Target, a biotin-requiring enzyme from Bacillaceae: MHGYELVVSPCEGVVEEISIGERSRVYEWESLFKIRTENGELENVAIGVSGLVHSLEVSEGEEVIAGMVMAQLQEDVVISGSD

Starting antibody Fv: VH: EVQLVESGGGLVQPGGSLRLSCAASGFDFFIYKMNWVRQAPGKGLEWVGEIKKGVLTVTTHYAESVKGRFTISRDDSKNSLYLQMNSLKTEDTAVYYCARLNGGGGSGDDGERERPPWGQGTTVTVSS VL: DIVMTQTPLSLSVTPGQPASISCKSSQSLVNRKGFSYFNWVLQKPGQSPQRLIYEASNRDSGVPDRFSGSGSGTDFTLKISRVEAEDVGVYYCMQERGLPTFGQGTKLEIK

Predicted structure:
Amino acid sequence: MHGYELVVSPCEGVVEEISIGERSRVYEWESLFKIRTENGELENVAIGVSGLVHSLEVSEGEEVIAGMVMAQLQEDVVISGSD
Amino acid sequence: EVQLVESGGGLVQPGGSLRLSCAASGFDFFIYKMNWVRQAPGKGLEWVGEIKKGVLTVTTHYAESVKGRFTISRDDSKNSLYLQMNSLKTEDTAVYYCARLNGGGGSGDDGERERPPWGQGTTVTVSS
Amino acid sequence: DIVMTQTPLSLSVTPGQPASISCKSSQSLVNRKGFSYFNWVLQKPGQSPQRLIYEASNRDSGVPDRFSGSGSGTDFTLKISRVEAEDVGVYYCMQERGLPTFGQGTKLEIK
């Protein structure tokens, strides 16, 4: 099985915006989702890796809870010999 | 290889119950939303319901036609999806598919993504 | 529920000729970023359904380029530039903007 990076919801709320689709190119810290919380704040969801979207697991308007998988990313392979 | 295999279909009388199973392999089952979709004889596809996993619980949604009578569950340790059907009606007669409706298939190779998998279906007949 | 209405429901095509199937949704299926929660699904005779087109216009792996999807908002079209015998089956549109729903299906046959 391939190892994918999981994008999970940090909070409970409603998915207000999705900025990616299947096969989208993702750059480090790019905004991937926005979640409207119960108190009305808009939470930005981003991840510190680059890669391609493998799957999109939520829709706009969907209720989410903390830890729910929103997407999987296939992270770019980086060959590095040092720190 | 990515696979979904349904089982548990059969003949049952109206008012009866039946439990369908779906065995999954070839992908990390626990992270995907799973669906049941049915097809009555000679008819089109009808979505039945979905189940997805959160950190502490699962979330389910159902089509209005089955709400209150059908229950979807999953056992991630067995890579299995279940459909408990109670209070069955003749209009529940159909082939039942388990499926992923979006995303790539399994592990897909270099740059190519496989299609989201569907099982072969299992037939439920509700008849007197 | 979002209602998906397909036309035509049956289509008989001479091999080598084009085919076109339309699907209309009761609500917009496109988000602010232009992504469409709209797919085409094909069920060949005796087989399970299989996704053909995702996000309105993207062909899944192994789908010949004679298939093309287009549309946005509430109106979507699947075109087959030259129908072949292997294209027979029932074509369904479906949406995932809300809880999934399918169109009625369009049966494609060869004349």

The site centered on two stretches of target strand and loop, Glu17 to Ser24 and His54 to Glu62, with Met68 and Gln72 nearby. It was rich in glutamates, but also offered Arg23, nonpolar side chains and exposed backbone.

Binder residues are marked HC (heavy chain) or LC (light chain), and unmarked residues belong to the target. Numbering is sequential along each chain. Each mutant was built on and compared with the reference, the best design up to that point. All structures and outcomes were computational predictions, untested by experiment.

## Mutant 1

HC Lys52Phe, in CDR-H2, was predicted to bind far worse than the starting design. The lysine had formed a salt bridge with Glu62 and rested against Met68, whereas the mutant could not be placed reliably. Losing a positive charge beside Glu62, which also lay near HC Glu50, was a plausible cause.

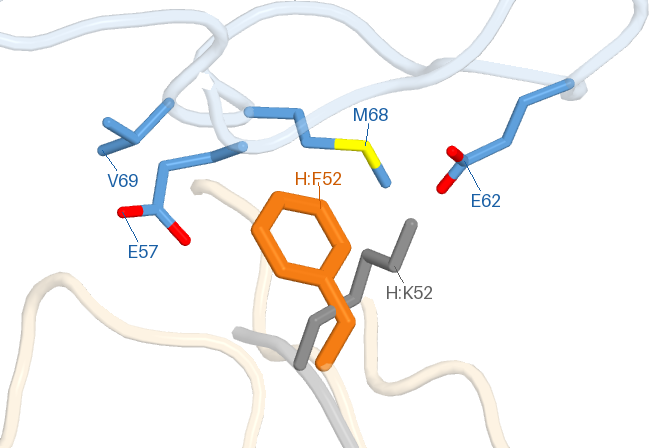
HC Lys52Phe overlaid on the reference pose near Glu62 and Met68, with the old side chain gray, the new one orange and target residues blue. Throughout, dashed lines are the polar contacts of just the one model drawn; only those that persist from model to model count as bonds in the text.

## Mutant 2

HC Asp28Ile, in CDR-H1, left predicted binding about the same. The aspartate had only grazed Met1 and His2, while isoleucine packed against Met1. Neither this nor new contacts from LC Phe35 and LC Tyr37 brought a clear benefit, and the mutation was not kept.

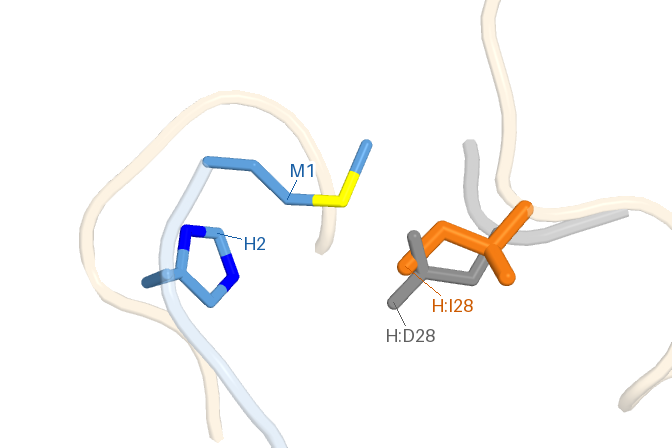
HC Asp28Ile beside Met1 and His2.

## Mutant 3

HC Ser107Val, in CDR-H3, was computed to be neutral. Serine had lain against His2 and valine met Gln74 instead, apparently an even trade.

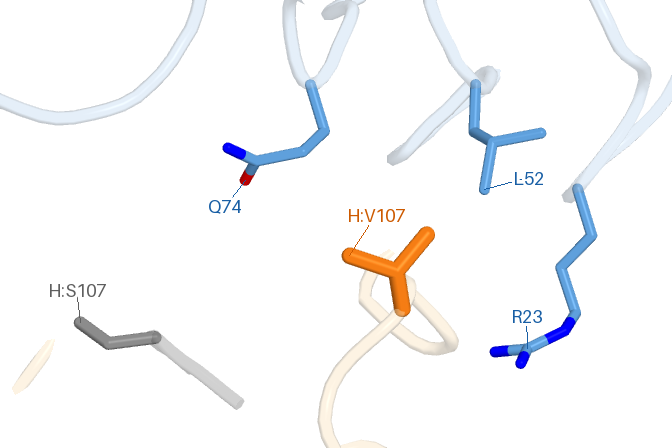
HC Ser107Val near Arg23, Leu52 and Gln74, with the reference overlaid on the new pose.

## Mutant 4

HC Ile31Tyr + HC Lys52Phe + LC Phe35Tyr was computed to be strongly unfavorable. In the reference, HC Ile31 in CDR-H1 contacted Leu6 and Gln72, and LC Phe35 in CDR-L1 covered Ser19 to Gly21. No dependable pose emerged. HC Lys52Phe had been similarly damaging alone, so the two tyrosines could not be judged.

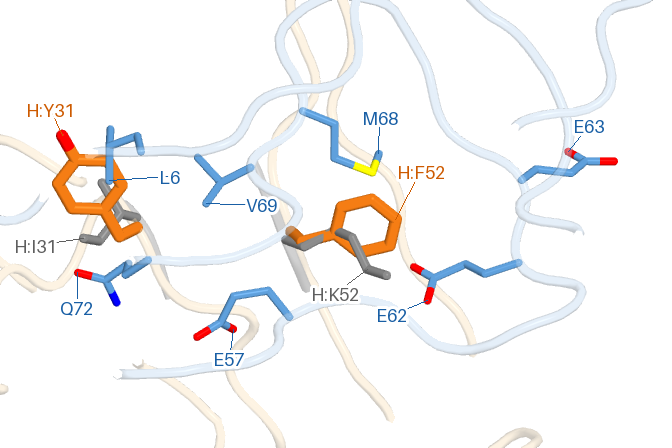
HC Ile31Tyr + HC Lys52Phe overlaid on the reference pose near Leu6, Glu62, Met68 and Gln72.

## Mutant 5

With HC Arg113Trp, in CDR-H3, the modelled interface improved. Arginine had paired with Glu22 and hydrogen-bonded to the target backbone, but sat close to the positive Arg23. Tryptophan packed across Arg23, Leu52, Val53 and His54, and its backbone hydrogen-bonded to Arg23. A broad, neutral ring probably relieved repulsion and added enough packing to offset the lost salt bridge. This mutant became the reference.

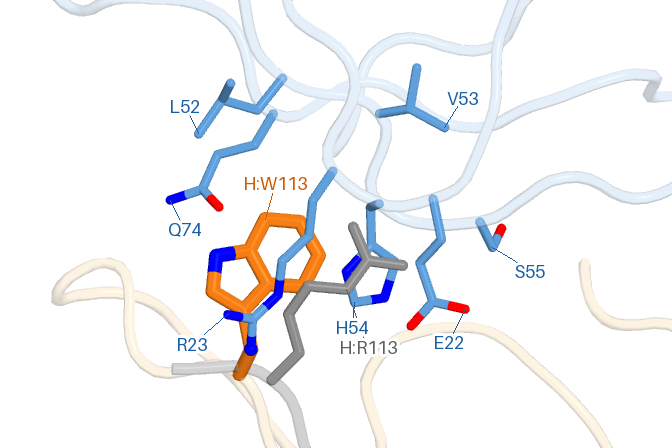
HC Arg113Trp among Glu22, Arg23, Leu52, Val53 and His54.

## Mutant 6

HC Gly104Asn + LC Phe35Val + LC Tyr54Phe was predicted to bind worse. HC Asn104, in CDR-H3, kept the backbone pairing with His54 and added contact there, while the framework residue LC Phe54 stayed against Glu22 and Arg23. Valine, however, scarcely reached the surface from Ser19 to Ser24 that phenylalanine had covered. That loss may have mattered, as may a new approach of LC Glu96 to the like-charged Glu22, but neither was isolated.

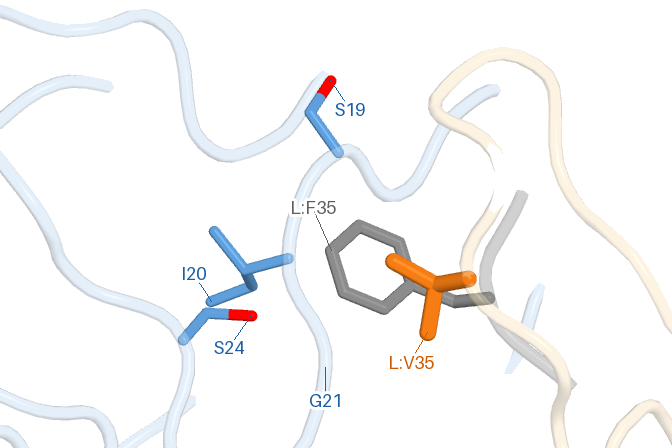
LC Phe35Val beside Ser19, Ile20, Gly21 and Ser24.

## Mutant 7

The modelled interface deteriorated sharply with HC Lys33Tyr + LC Phe35Ser + LC Tyr37Val. HC Lys33, in CDR-H1, had bonded to Glu57 through its backbone, LC Phe35 had supplied packing, and LC Tyr37, also in CDR-L1, had made only marginal contact. The new pose was uncertain. Removing a positive charge and two aromatic rings at once left several possible causes.

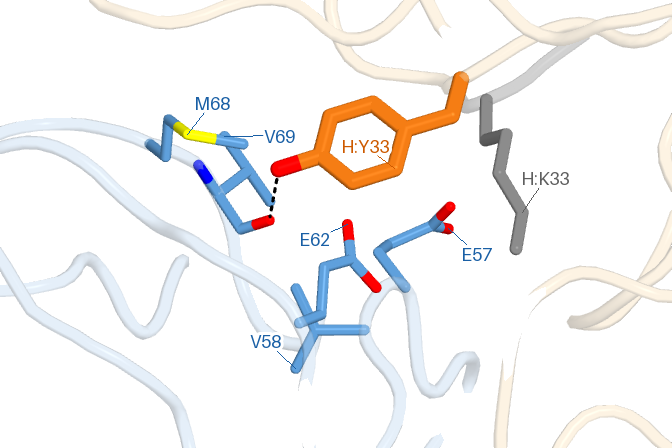
HC Lys33Tyr near Glu57, Val58 and Glu62.

## Mutant 8

HC Lys33Asn + LC Arg97His + LC Gly98Leu was predicted to bind much worse. In CDR-L3, LC Arg97 had formed a salt bridge with Glu60, and LC Gly98 had brushed Ser59. The mutant had no trustworthy placement. Losing two positive charges near acidic residues could explain this, although leucine's bulk might also have interfered.

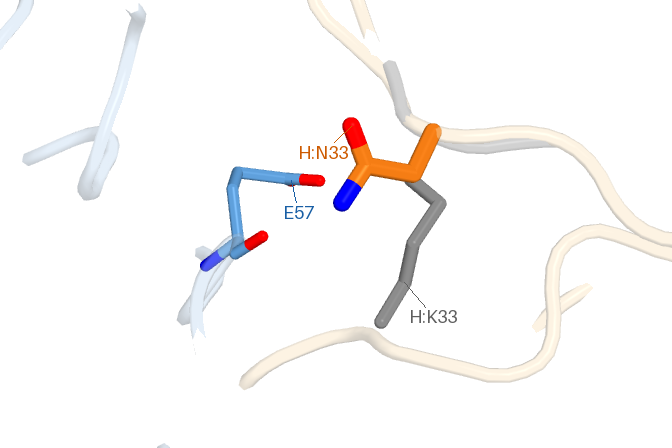
HC Lys33Asn overlaid on the reference pose beside Glu57.

## Mutant 9

HC Lys52Ile was computed to be unfavorable. Lysine had engaged Glu62, Met68 and the Glu57 backbone, and with isoleucine the binding mode was unresolved. Both aromatic and aliphatic replacements had now fared poorly, suggesting that nonpolar bulk could not replace a flexible side chain with a charged, hydrogen-bonding tip.

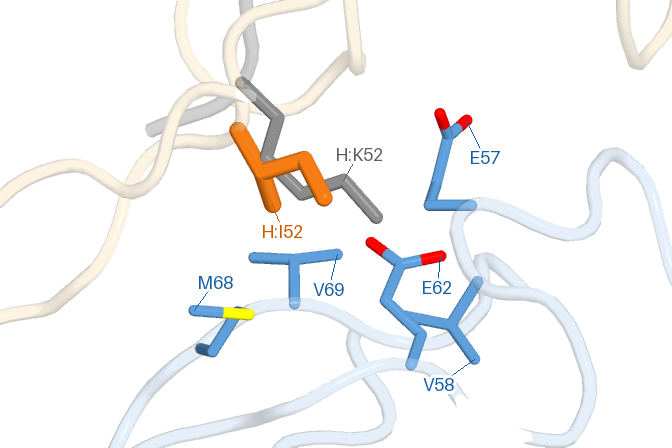
HC Lys52Ile near Glu57, Glu62 and Met68.

## Mutant 10

Predicted binding hardly changed with HC Val55Thr + HC Asp109Tyr + HC Gly111Leu. In CDR-H3, tyrosine reached Gly3 and Gln74 where aspartate had made no lasting contact, while leucine found no steady partner. Threonine, in CDR-H2, touched Gly67 less than valine had. Gains and losses may have cancelled, and the reference stood.

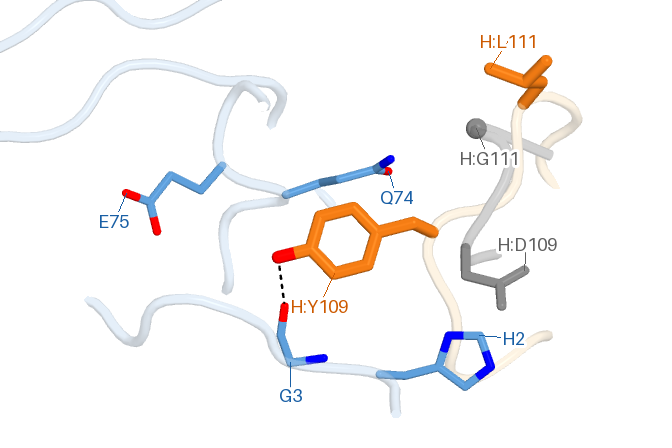
HC Asp109Tyr + HC Gly111Leu near His2, Gly3 and Gln74.

## Mutant 11

HC Gly108Thr, in CDR-H3, was predicted to bind about as well as the reference and was not kept. Packing against Tyr4 and Gln74 replaced a backbone hydrogen bond to Gln74, and HC Ser107 lost its bond to Tyr4. This part of the loop again seemed tolerant of change.

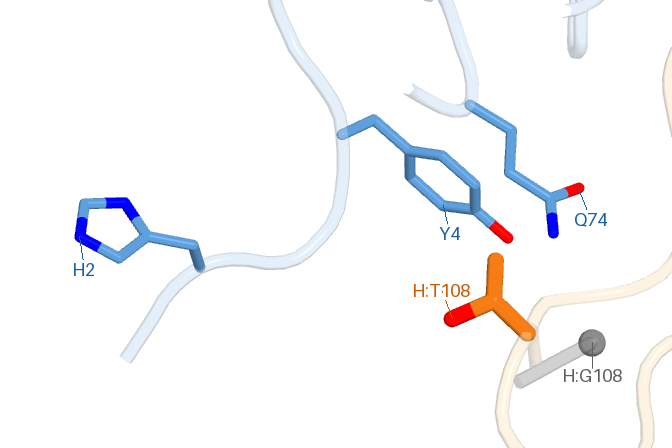
HC Gly108Thr beside His2, Tyr4 and Gln74.

## Mutant 12

HC Gly103Gln, in CDR-H3, made the modelled interface deteriorate severely. The glycine backbone had hydrogen-bonded to Glu22, and the mutant could not be positioned with confidence. The loop may have needed glycine's small size or conformational freedom here.

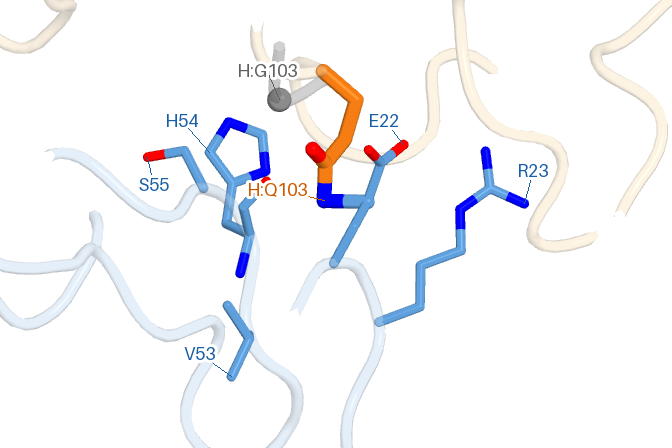
HC Gly103Gln near Glu22, Arg23 and His54.

## Mutant 13

HC Tyr32Thr, in CDR-H1, was predicted to bind better. Tyrosine had hydrogen-bonded to His54 and packed against it and Gln72, whereas threonine only skimmed Glu57 and Gln72. Elsewhere, HC Arg100 gained a salt bridge with Glu57, so the smaller residue may have helped indirectly by letting the loops settle differently. The mutation was carried forward.

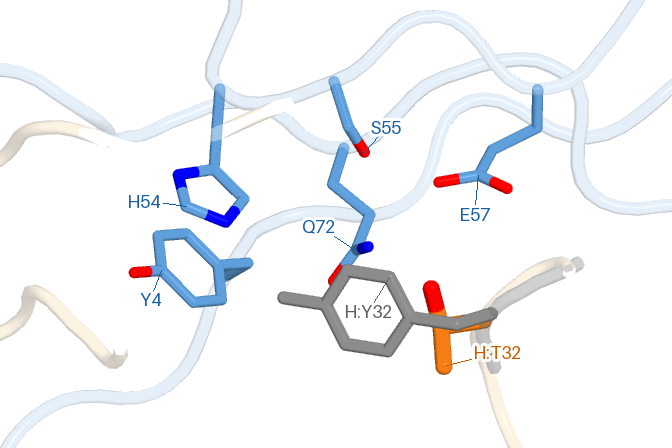
HC Tyr32Thr near His54, Glu57 and Gln72.

## Mutant 14

HC Lys53Asn + LC Arg32Ser + LC Glu96Arg was computed to be favorable and became the reference. In CDR-L1, serine replaced a salt bridge to Glu17 with a hydrogen bond and packing. HC Asn53 in CDR-H2 remained peripheral, and LC Arg96 in CDR-L3 lost the backbone bond to Ser59. HC Lys33 took over the Glu62 salt bridge from HC Lys52, which now bonded to the Val69 backbone. The LC Glu96Arg charge reversal may have suited the acidic site, but no mutation could be credited alone.

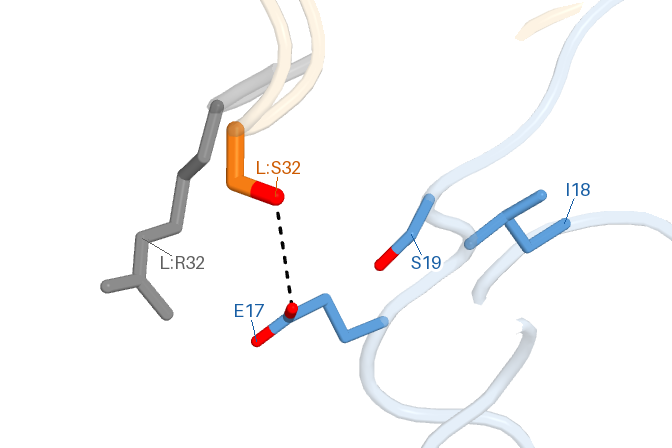
LC Arg32Ser beside Glu17, Ile18 and Ser19.

## Mutant 15

The modelled interface improved with HC Ser107Gly + HC Gly111Asp + LC Phe35Asn. LC Phe35 had by then packed only against Ile20, while asparagine contacted Ile20 and Gly21 and hydrogen-bonded to Ser24. Both HC positions went from faint contact to none that persisted. The new polar bond offered a possible explanation, though it was not tested separately. All three mutations were kept.

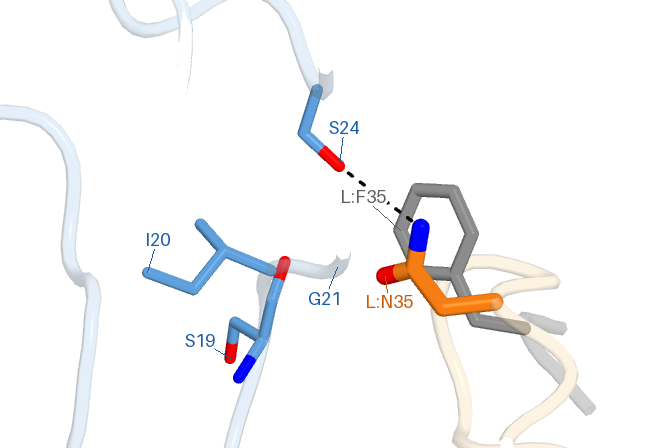
LC Phe35Asn beside Ile20, Gly21 and Ser24.

## Mutant 16

LC Tyr37Leu was predicted to bind far worse. In this reference, the tyrosine hydrogen-bonded to the Ile20 backbone and leaned on Leu56. Leucine, shorter and without a hydroxyl, hardly reached either. The bond from LC Asn35 to Ser24 and the salt bridge from LC Arg51 to Glu22 also disappeared, suggesting that tyrosine supported the surrounding contacts.

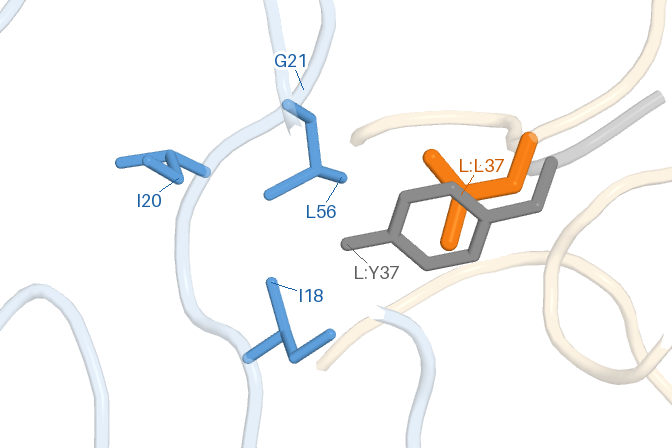
LC Tyr37Leu near Ile20, Gly21 and Leu56.

## Mutant 17

HC Gly54Phe + LC Asn31Ser + LC Arg96Thr was computed to be highly unfavorable. The binder shifted on the target. HC Phe54, in CDR-H2, met Val8, whereas glycine had lain near Ile65 and Met68. LC Ser31, in CDR-L1, bonded to Glu57 in place of the Ile18 backbone, and LC Thr96 ended up near Val69 instead of Ser59. The backbone pairing of HC Gly104 with His54 was lost. The contacts did not reveal which mutation drove the shift.

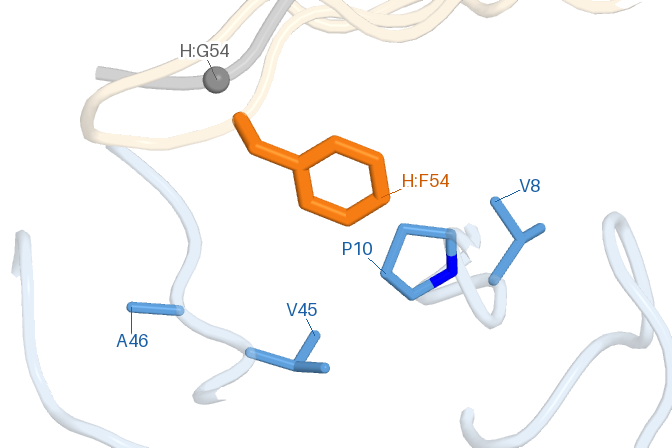
HC Gly54Phe near Val8, Pro10, Val45 and Ala46, with the reference overlaid on the new pose.

## Final design

Mutant 15 was the best overall: VH: EVQLVESGGGLVQPGGSLRLSCAASGFDFFITKMNWVRQAPGKGLEWVGEIKNGVLTVTTHYAESVKGRFTISRDDSKNSLYLQMNSLKTEDTAVYYCARLNGGGGGGDDDEWERPPWGQGTTVTVSS VL: DIVMTQTPLSLSVTPGQPASISCKSSQSLVNSKGNSYFNWVLQKPGQSPQRLIYEASNRDSGVPDRFSGSGSGTDFTLKISRVEAEDVGVYYCMQRRGLPTFGQGTKLEIK

It carried HC Tyr32Thr + HC Lys53Asn + HC Ser107Gly + HC Gly111Asp + HC Arg113Trp and LC Arg32Ser + LC Phe35Asn + LC Glu96Arg. It was predicted to bind far better than the start, with a confidently modelled interface.

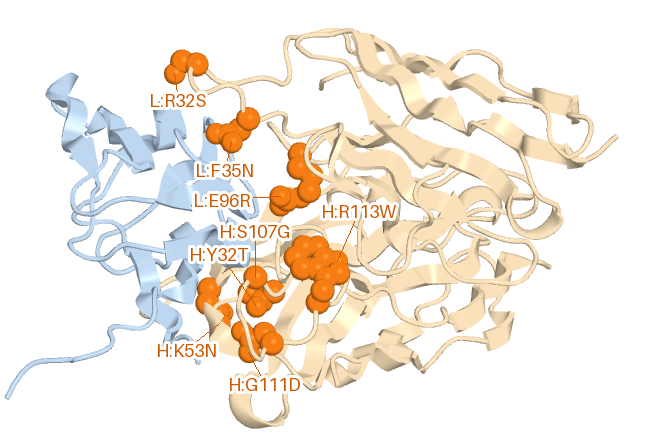
The final complex, with the target pale blue, the binder pale orange and side chains that differ from the start as orange spheres.

## What the predictions favored

The predictions favored positive residues facing the glutamates: HC Lys33 at Glu62, HC Arg100 at Glu57, LC Arg51 at Glu22 and LC Arg97 at Glu60. Beside Arg23, however, neutral, aromatic HC Trp113 was preferred to arginine, and at HC position 32 a small threonine was preferred to tyrosine.

Hydrogen bonds to the target backbone carried much of the remaining interface. They came from HC Lys52, HC Asn102, HC Gly104, LC Asn31, LC Glu55 and LC Tyr37, which combined its bond with aromatic packing. A polar LC Asn35 fitted beside Ser24, though its support came only from a combined mutant.

The predictions argued against hydrophobic replacements for HC Lys52, added bulk at HC Gly103 and a shorter aliphatic residue in place of LC Tyr37. Extra packing from HC position 28 or HC positions 107 to 109 offered no clear computed gain.